# Side-chain replacements in a minibinder against an Asp23/Gls24 family protein

The site on this Asp23/Gls24 family envelope stress response protein from Amycolatopsis poses a mixed chemical problem. A strand edge offers backbone hydrogen bonds, while the neighboring helices and loops present leucines, prolines and a phenylalanine, with charged residues nearby. A binder has to cover nonpolar surface without leaving polar groups stranded.

Target sequence: MTSTEAAERLLRALAEVPGLRPAVPLLGGETAAVEIDPDRVRVRLVAMALPLPPLLDQATGLLRGALAGTAWEHLPLTLLVTDIDGTAFE

Starting minibinder, 66 residues: PPPRRRYTAAEVAEIMRDAPGLRRVAPVPDDDEWVLVPMPERDRWVARRRDPDTGDEIIIILPAAQ

A model of the two together, with the target as the first chain:
């Protein structure tokens, strides 16, 4: 399994959390929100709903499940929320 | 880049509602609890939680109003 395939697997798991979406740059695809390095996995997020702590705990579990059985299973996983969409407050 | 929204303390409290064990500290003393750190020199709040067994981490960066 390549790191690109692992990133796509993580994005599919993230799609099961409707209050979160990947933080996608203007010129990048969704996989740009996922950084897979030899020493860590990091996922950048935008929140679409509140409150955040239960959503992020749910997302952590789903993303951990997506890494199970892969070469990256034991790496630390970081979820980074950099923005909250205005619709989260509606 | 477009201006980032800024959040008051009341808005931060709503964003972090239902955080079990939320503490306000600087520096962060416990790894398995939610910690809210005001960073006035950077006009932001940082909330984080770290699992000491796995190293998993959640970081939330919220630009501060005022």
């Amino acid at each position: 399994m390549t790191s690109t395939e692992a990133a796509e697997r993580l994005l599919r798991a993230l799609a099961e959390v409707p209050g979160l979406r990947p933080a996608v740059p203007l010129l990048g695809g969704e996989t740009a929100a996922v950084e897979i390095d030899p020493d860590r996995v990091r996922v950048r997020l935008v929140a679409m709903a509140l409150p955040l702590p239960p959503l992020l705990d749910q997302a952590t579990g789903l993303l951990r499940g997506a890494l199970a059985g892969t070469a990256w299973e034991h790496l630390p996983l970081t979820l980074l929320v950099t923005d909250i969409d205005g619709t989260a407050f509606e | 880049p477009p201006p980032r929204r800024r959040y008051t303390a009341a808005e931060v409290a709503e964003i972090m509602r239902d955080a079990p064990g939320l503490r306000r500290v600087a520096p962060v003393p416990d790894d398995d609890e939610w910690v809210l750190v005001p960073m006035p020199e950077r006009d932001r709040w940082v909330a984080r939680r770290r699992d000491p067994d796995t190293g998993d981490e959640i970081i939330i960066i919220l630009p501060a109003a005022q």

All structures here are computed, and every statement about binding rests on a prediction, not a measurement.

At the start, the binder's third strand pairs through Glu57, Ile59 and Ile61 with the backbone of target Leu77, Leu79 and Val81. The binder's first helix and loops meet nonpolar target residues, while its Arg49 and Asp56 form salt bridges with target Asp57 and Arg64, respectively. Each step replaces one binder residue in the best design so far.

## Step 1: Arg17Leu

Binder Arg17 sits in a loop against target Pro51. Once Arg17Leu is made, the predicted interaction is about as strong as in the starting design, so arginine stays. Leucine touches the same proline, which suggests that either side chain supplies enough hydrocarbon for this contact.

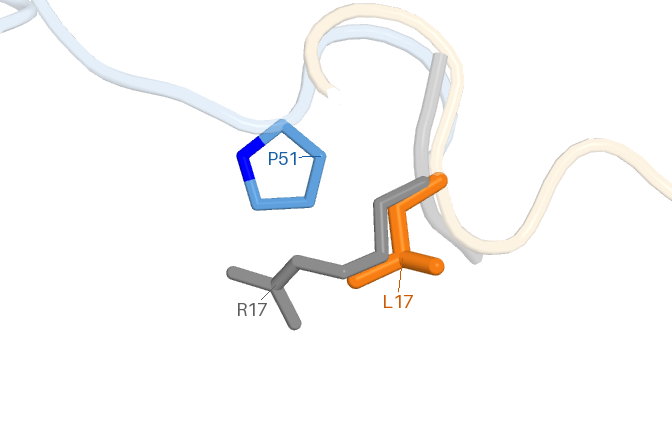
Arg17Leu, with the old side chain in gray, the new one in orange and target Pro51 in blue. In every panel, a dashed line is a polar contact in that particular model; the description keeps to bonds found in a majority of the models.

## Step 2: Asp18Glu

The next binder residue, Asp18, also rests on target Pro51. According to the prediction, the Asp18Glu variant binds much like the starting design, and it is set aside. The longer glutamate reaches target Pro54 as well as Pro51, but the added contact appears to be worth little.

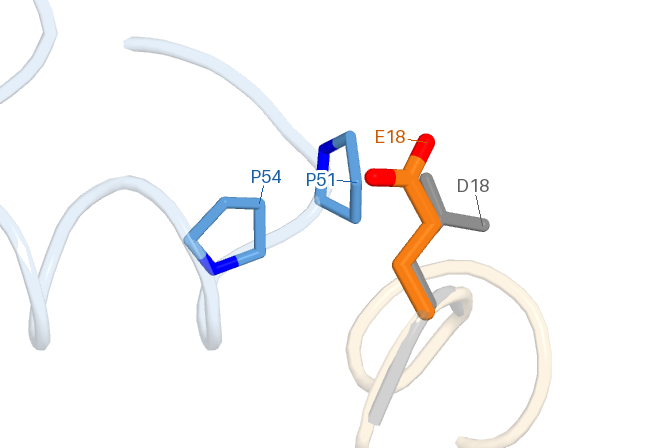
Asp18Glu beside target Pro51 and Pro54.

## Step 3: Pro27Glu

Pro27 lies in a binder loop and has no persistent contact with the target. With the starting design as the baseline, Pro27Glu raises predicted affinity and is carried forward.

Glu27 meets target Pro51, and binder Pro63 reaches target Ile84. Meanwhile, binder Arg5 and Tyr7 leave target Phe89, and Tyr7 also leaves Ile84. The gain may come from the new contacts or from freeing the loop of proline's backbone constraint; this step cannot separate the two.

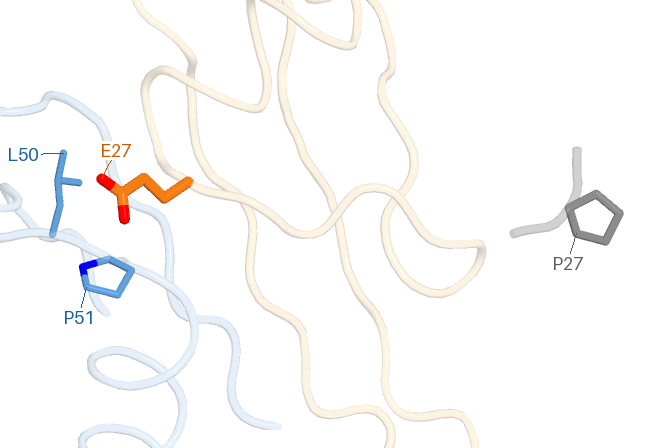
Pro27Glu near target Leu50 and Pro51, with the old binder superimposed on the new pose.

## Step 4: Ile59Met

In the binder's pairing strand, Ile59 touches target Thr78 and Leu80 and makes backbone hydrogen bonds with Leu79 and Val81. With Ile59Met in place, the modelled interaction stays near that of the best design so far, and isoleucine is retained. Methionine gives up Thr78 but keeps Leu80 and the hydrogen bonds, which are probably the more important contacts.

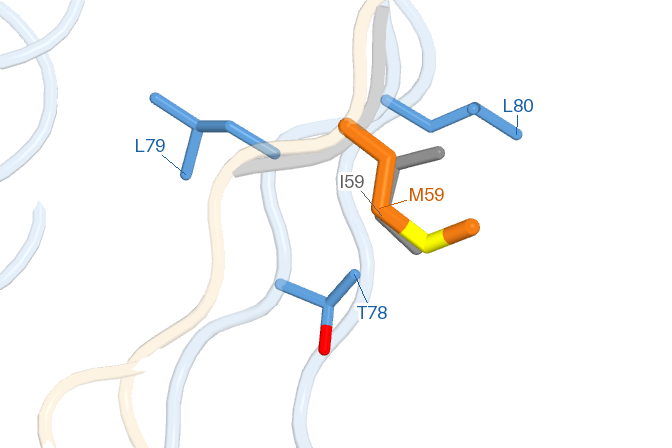
Ile59Met alongside target Thr78, Leu79 and Leu80.

## Step 5: Ala26Tyr

Binder loop residue Ala26 only grazes target Leu50 through Pro53 and Ile84. The Ala26Tyr variant is predicted to bind about as well as the best design so far and is not kept. The ring settles against target Ile84 and Phe89, while binder Pro63 loses Ile84, so one contact may simply be traded for another.

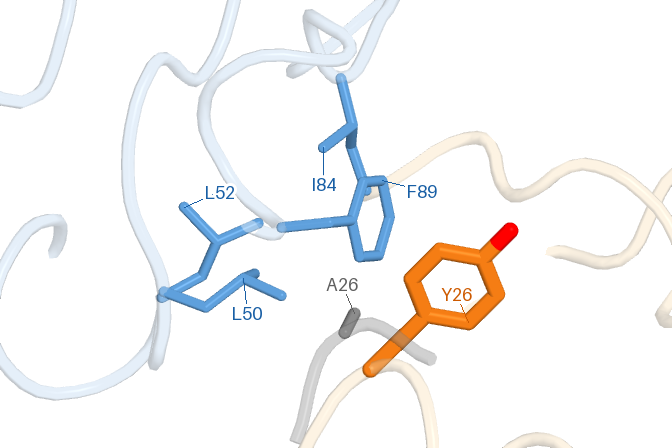
Ala26Tyr with target Leu50, Leu52, Ile84 and Phe89.

## Step 6: Ile61Tyr

Further along the binder's pairing strand, Ile61 lies against target Leu80 and Thr82, its backbone bonded to that of Val81. Relative to the best design so far, Ile61Tyr increases computed affinity and joins Pro27Glu.

Tyrosine keeps the same partners, but the pose shifts. Binder Tyr7 returns to target Ile84 and Phe89, binder Glu11 reaches Phe89, and binder Pro63 leaves Ile84. The broad ring plausibly covers the target strand better, and it may also favor a seating that brings the binder's first helix closer.

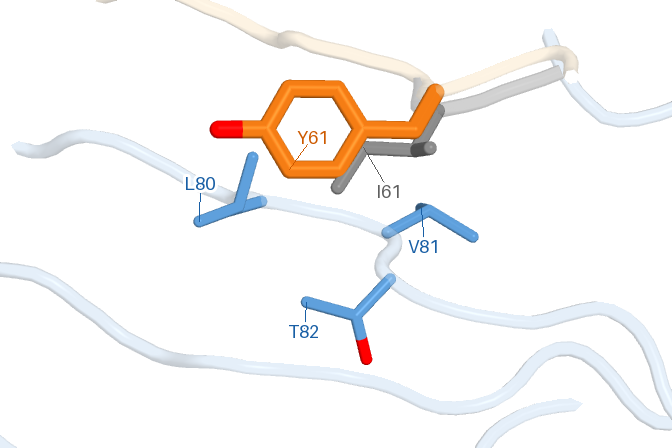
Ile61Tyr against target Leu80, Val81 and Thr82.

## Step 7: Trp34Met

Trp34, in a binder loop, rests on target Pro53. Once Trp34Met is made, the predicted interaction is severely undermined, and tryptophan stays.

Methionine finds no lasting contact, and binder Ile60 loses target Val81. Binder Tyr7 gains a hydrogen bond to the backbone of target Ile84, and binder Glu57 and Ile59 engage target Thr78, but these do not compensate. Aromatic faces associate well with proline rings, and a flexible methionine is probably a poor substitute for the indole.

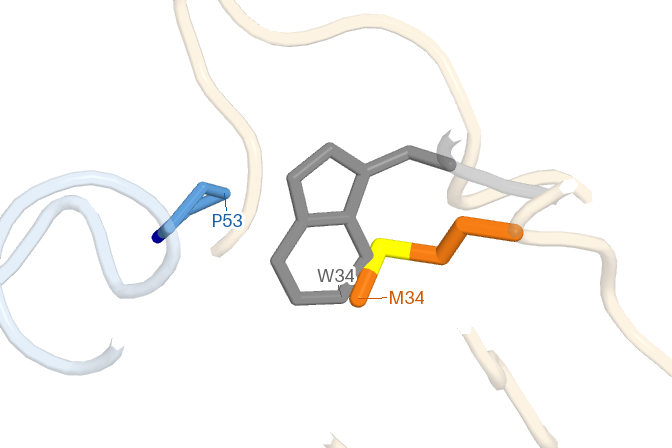
Trp34Met and target Pro53.

## Step 8: Ile15Ser

From the binder's first helix, Ile15 nestles among target Leu50, Leu52, Ile84 and Phe89, with a backbone hydrogen bond to Leu52. According to the prediction, the Ile15Ser variant binds worse than the best design so far, and it is dropped. Serine holds none of these contacts, not even the backbone bond. A small polar group presumably cannot fill this hydrophobic recess or keep the main chain in position.

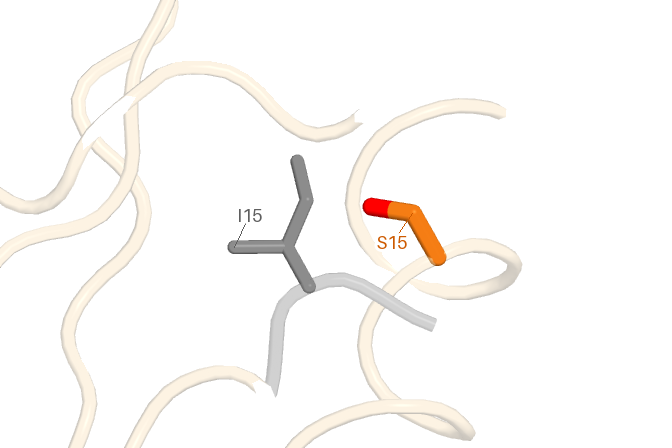
Ile15Ser, with the old binder overlaid on the new pose and no target residue close enough to draw.

## Step 9: Met39Asp

Met39 belongs to the binder's first strand and makes no sustained contact with the target. Against the best design so far, Met39Asp raises predicted affinity and is kept alongside Pro27Glu/Ile61Tyr. Aspartate does not engage the target either, so the contacts do not explain the gain. An effect on the binder's conformation or overall charge is possible.

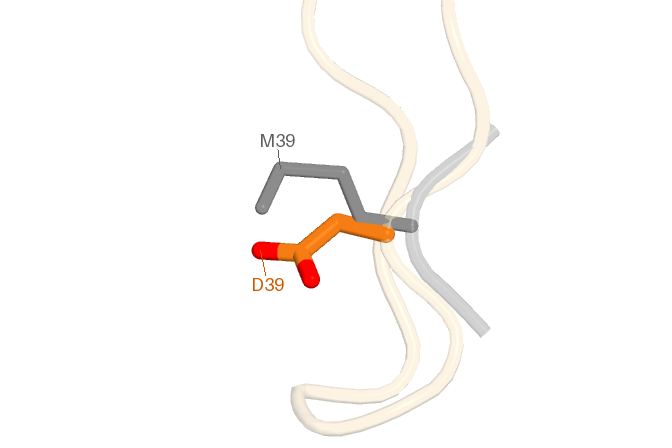
Met39Asp, with no target residue near enough to show.

## Step 10: Glu11Gln

Glu11, on the binder's first helix, leans against target Phe89. After Glu11Gln, the computed interaction is essentially preserved, and glutamate remains. Glutamine has a similar length and touches the same ring, which suggests that this contact does not depend on charge.

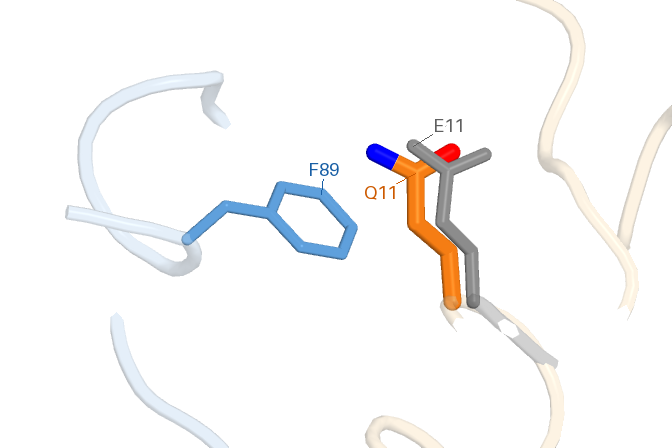
Glu11Gln next to target Phe89.

## Step 11: Tyr7Lys

Binder Tyr7, in the loop before that helix, covers target Ile84 and Phe89. The Tyr7Lys variant is predicted to bind far worse than the best design so far and is discarded.

Lysine has no stable partner on the target, and the pose shifts. Binder Glu11 loses target Phe89, and binder Ile15 loses target Leu50 and its hydrogen bond to Leu52. Binder Val25, Glu27 and Pro29 instead meet target Phe89, Pro51 and Pro53, respectively. A flexible, charged side chain likely suits this nonpolar patch poorly, and losing the ring seems to unseat the adjoining helix.

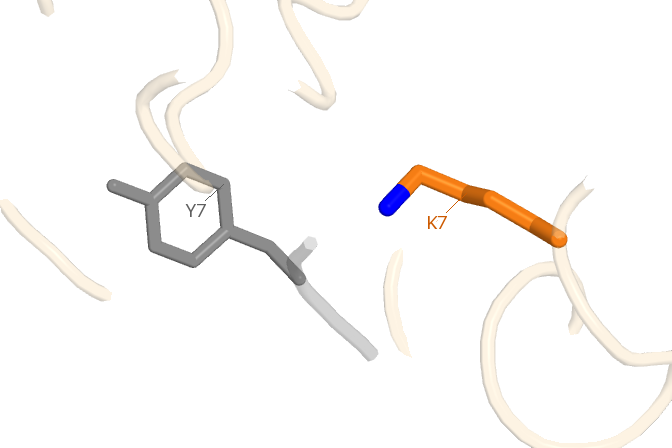
Tyr7Lys, with the old binder superimposed on the new pose and no target residue within drawing range.

## Step 12: Tyr7Phe

The same binder tyrosine, lying against target Ile84 and Phe89, now becomes phenylalanine. Tyr7Phe keeps predicted affinity near that of the best design so far, and tyrosine is retained. Phenylalanine holds the same contacts. Taken with the lysine result, this suggests that the ring matters and the hydroxyl is dispensable.

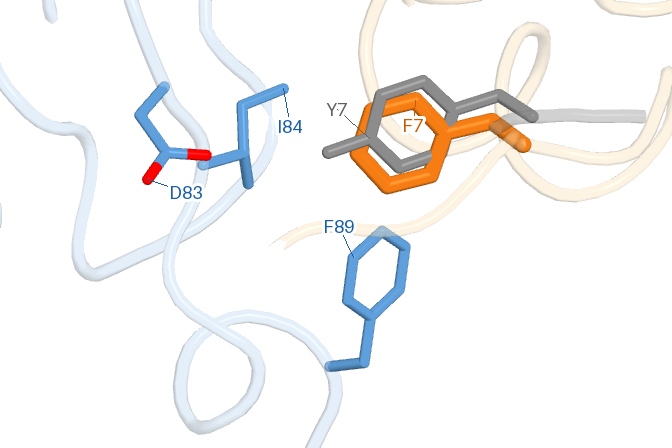
Tyr7Phe with target Asp83, Ile84 and Phe89.

## Step 13: Arg5His

Binder loop residue Arg5 touches target Phe89 in the starting design but by now has no regular partner. Once Arg5His is made, the modelled interaction is about unchanged, so arginine stays. Histidine also makes no lasting contact, as one might expect of a peripheral position.

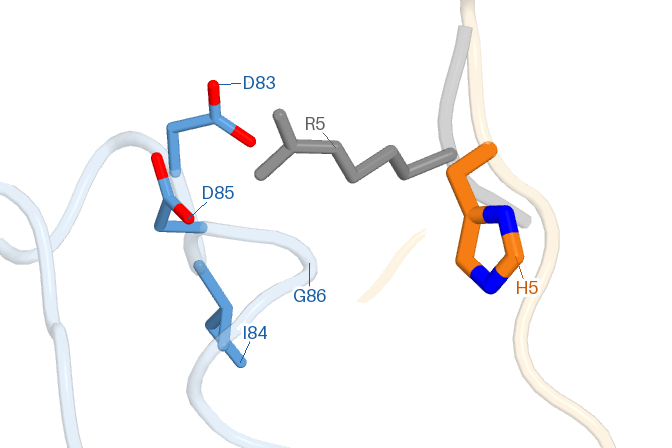
Arg5His near target Asp83, Ile84, Asp85 and Gly86.

## Step 14: Tyr61Asp

Binder Tyr61 covers target Leu80 and Thr82 while pairing with the backbone of Val81. According to the prediction, the Tyr61Asp variant binds much more weakly than the best design so far, and it is rejected.

Aspartate keeps only the backbone pairing. Binder Glu11, Arg17 and Asp18 lose target Phe89, Pro51 and Pro54, respectively, although binder Leu62 gains target Ile84. The order of tyrosine, then isoleucine, then aspartate suggests that this position rewards broad nonpolar coverage, which a short carboxylate cannot give.

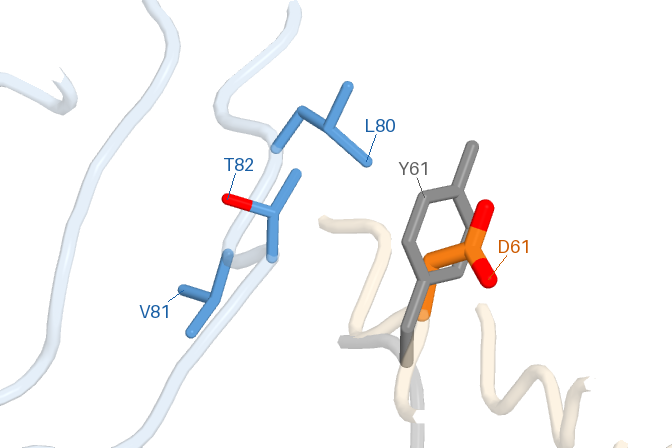
Tyr61Asp opposite target Leu80, Val81 and Thr82.

## Step 15: Glu57Tyr

Near the start of the binder's pairing strand, Glu57 touches target Thr78 and makes backbone hydrogen bonds with Leu77 and Leu79. With the best design so far as the baseline, Glu57Tyr lowers expected affinity and is not adopted. Tyrosine keeps all those contacts, so they do not explain the loss. Elsewhere, binder Tyr61 leaves target Thr82 and binder Asp18 gains target Pro51, which may reflect a less favorable fit.

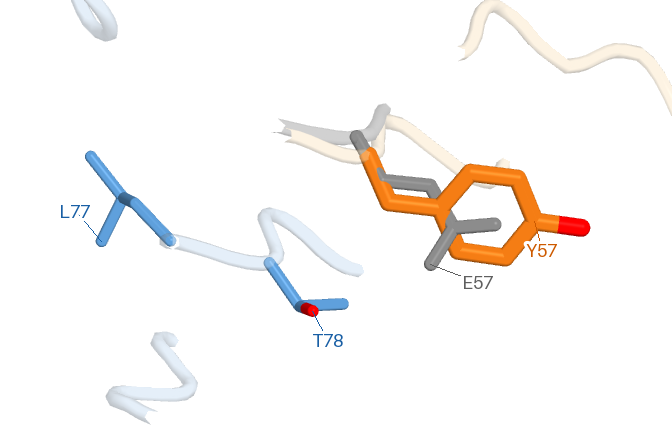
Glu57Tyr beside target Leu77 and Thr78.

## Step 16: Glu11Gly

Binder Glu11, the helical residue against target Phe89, now becomes glycine. With Glu11Gly made, the predicted interaction is greatly weakened, and glutamate is kept.

Glycine no longer holds Phe89, binder Tyr7 loses target Ile84, and binder Tyr61 loses target Thr82. Since glutamine is tolerated, lost charge is an unlikely cause. The missing side chain, glycine's tendency to destabilize helices, or both are more plausible.

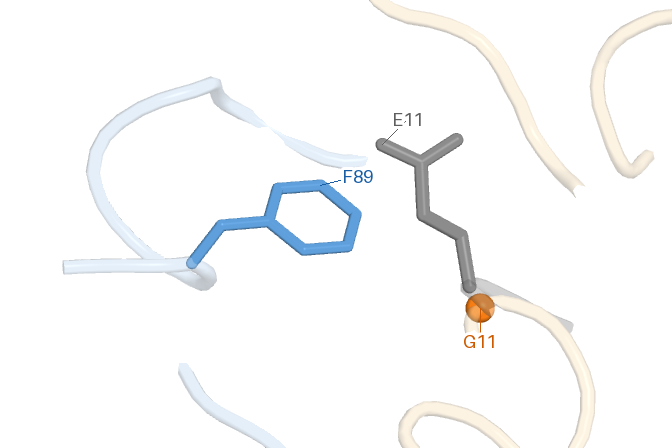
Glu11Gly and target Phe89.

## Step 17: Asp18Gly

In the current pose, binder loop residue Asp18 touches target Pro54. The Asp18Gly variant is predicted to bind about as well as the best design so far, which stays unchanged. Glycine merely brushes target Pro53. With glutamate also tolerated here, the side chain probably contributes little.

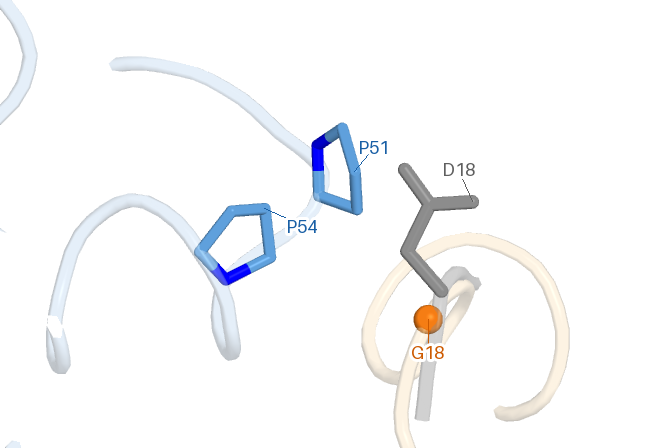
Asp18Gly near target Pro51 and Pro54.

## The design with Pro27Glu/Met39Asp/Ile61Tyr

The best design overall carries Pro27Glu/Met39Asp/Ile61Tyr. It is predicted to bind far better than the starting design, and its interface is modelled with confidence.

Final sequence: PPPRRRYTAAEVAEIMRDAPGLRRVAEVPDDDEWVLVPDPERDRWVARRRDPDTGDEIIIYLPAAQ

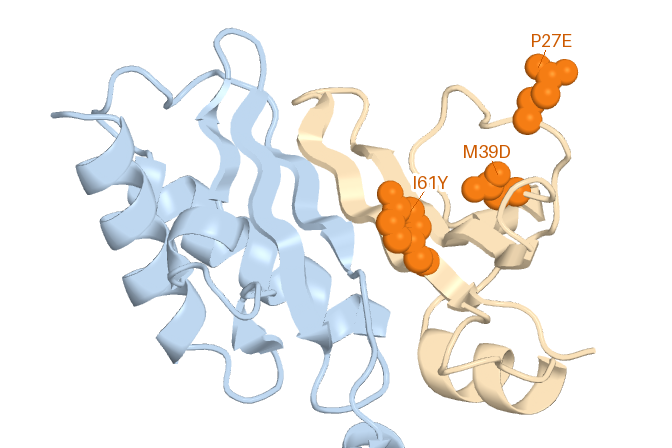
The final complex, with the target in pale blue, the binder in pale orange and the Pro27Glu/Met39Asp/Ile61Tyr side chains as orange spheres.

## What this target wants from a binder

The predictions favor a binder strand, here residues 57 to 61, paired with target Leu77 to Val81. Backbone pairing alone appears insufficient: binder position 61 does best with tyrosine over target Leu80 and Thr82, position 59 accepts isoleucine or methionine, and position 57 prefers glutamate to tyrosine. Binder Ile58 and Ile60 cover target Leu56, and the salt bridges from binder Arg49 and Asp56 persist, though none of these positions is tested.

Beside the strand, the models favor enclosing target Ile84 and Phe89 with an aromatic ring at binder position 7, glutamate or glutamine at 11, and a hydrophobic residue such as isoleucine at 15. They also favor binder Trp34 against target Pro53. Binder Glu27 and Asp39 each improve predicted binding when introduced, yet neither has a steady contact in the final complex, so their benefit may be indirect. Binder positions 5, 17, 18 and 26 tolerate the replacements tried.

The costliest predicted changes, and the ones most worth avoiding, are lysine at 7, glycine at 11, methionine at 34 and aspartate at 61, followed by serine at 15 and tyrosine at 57.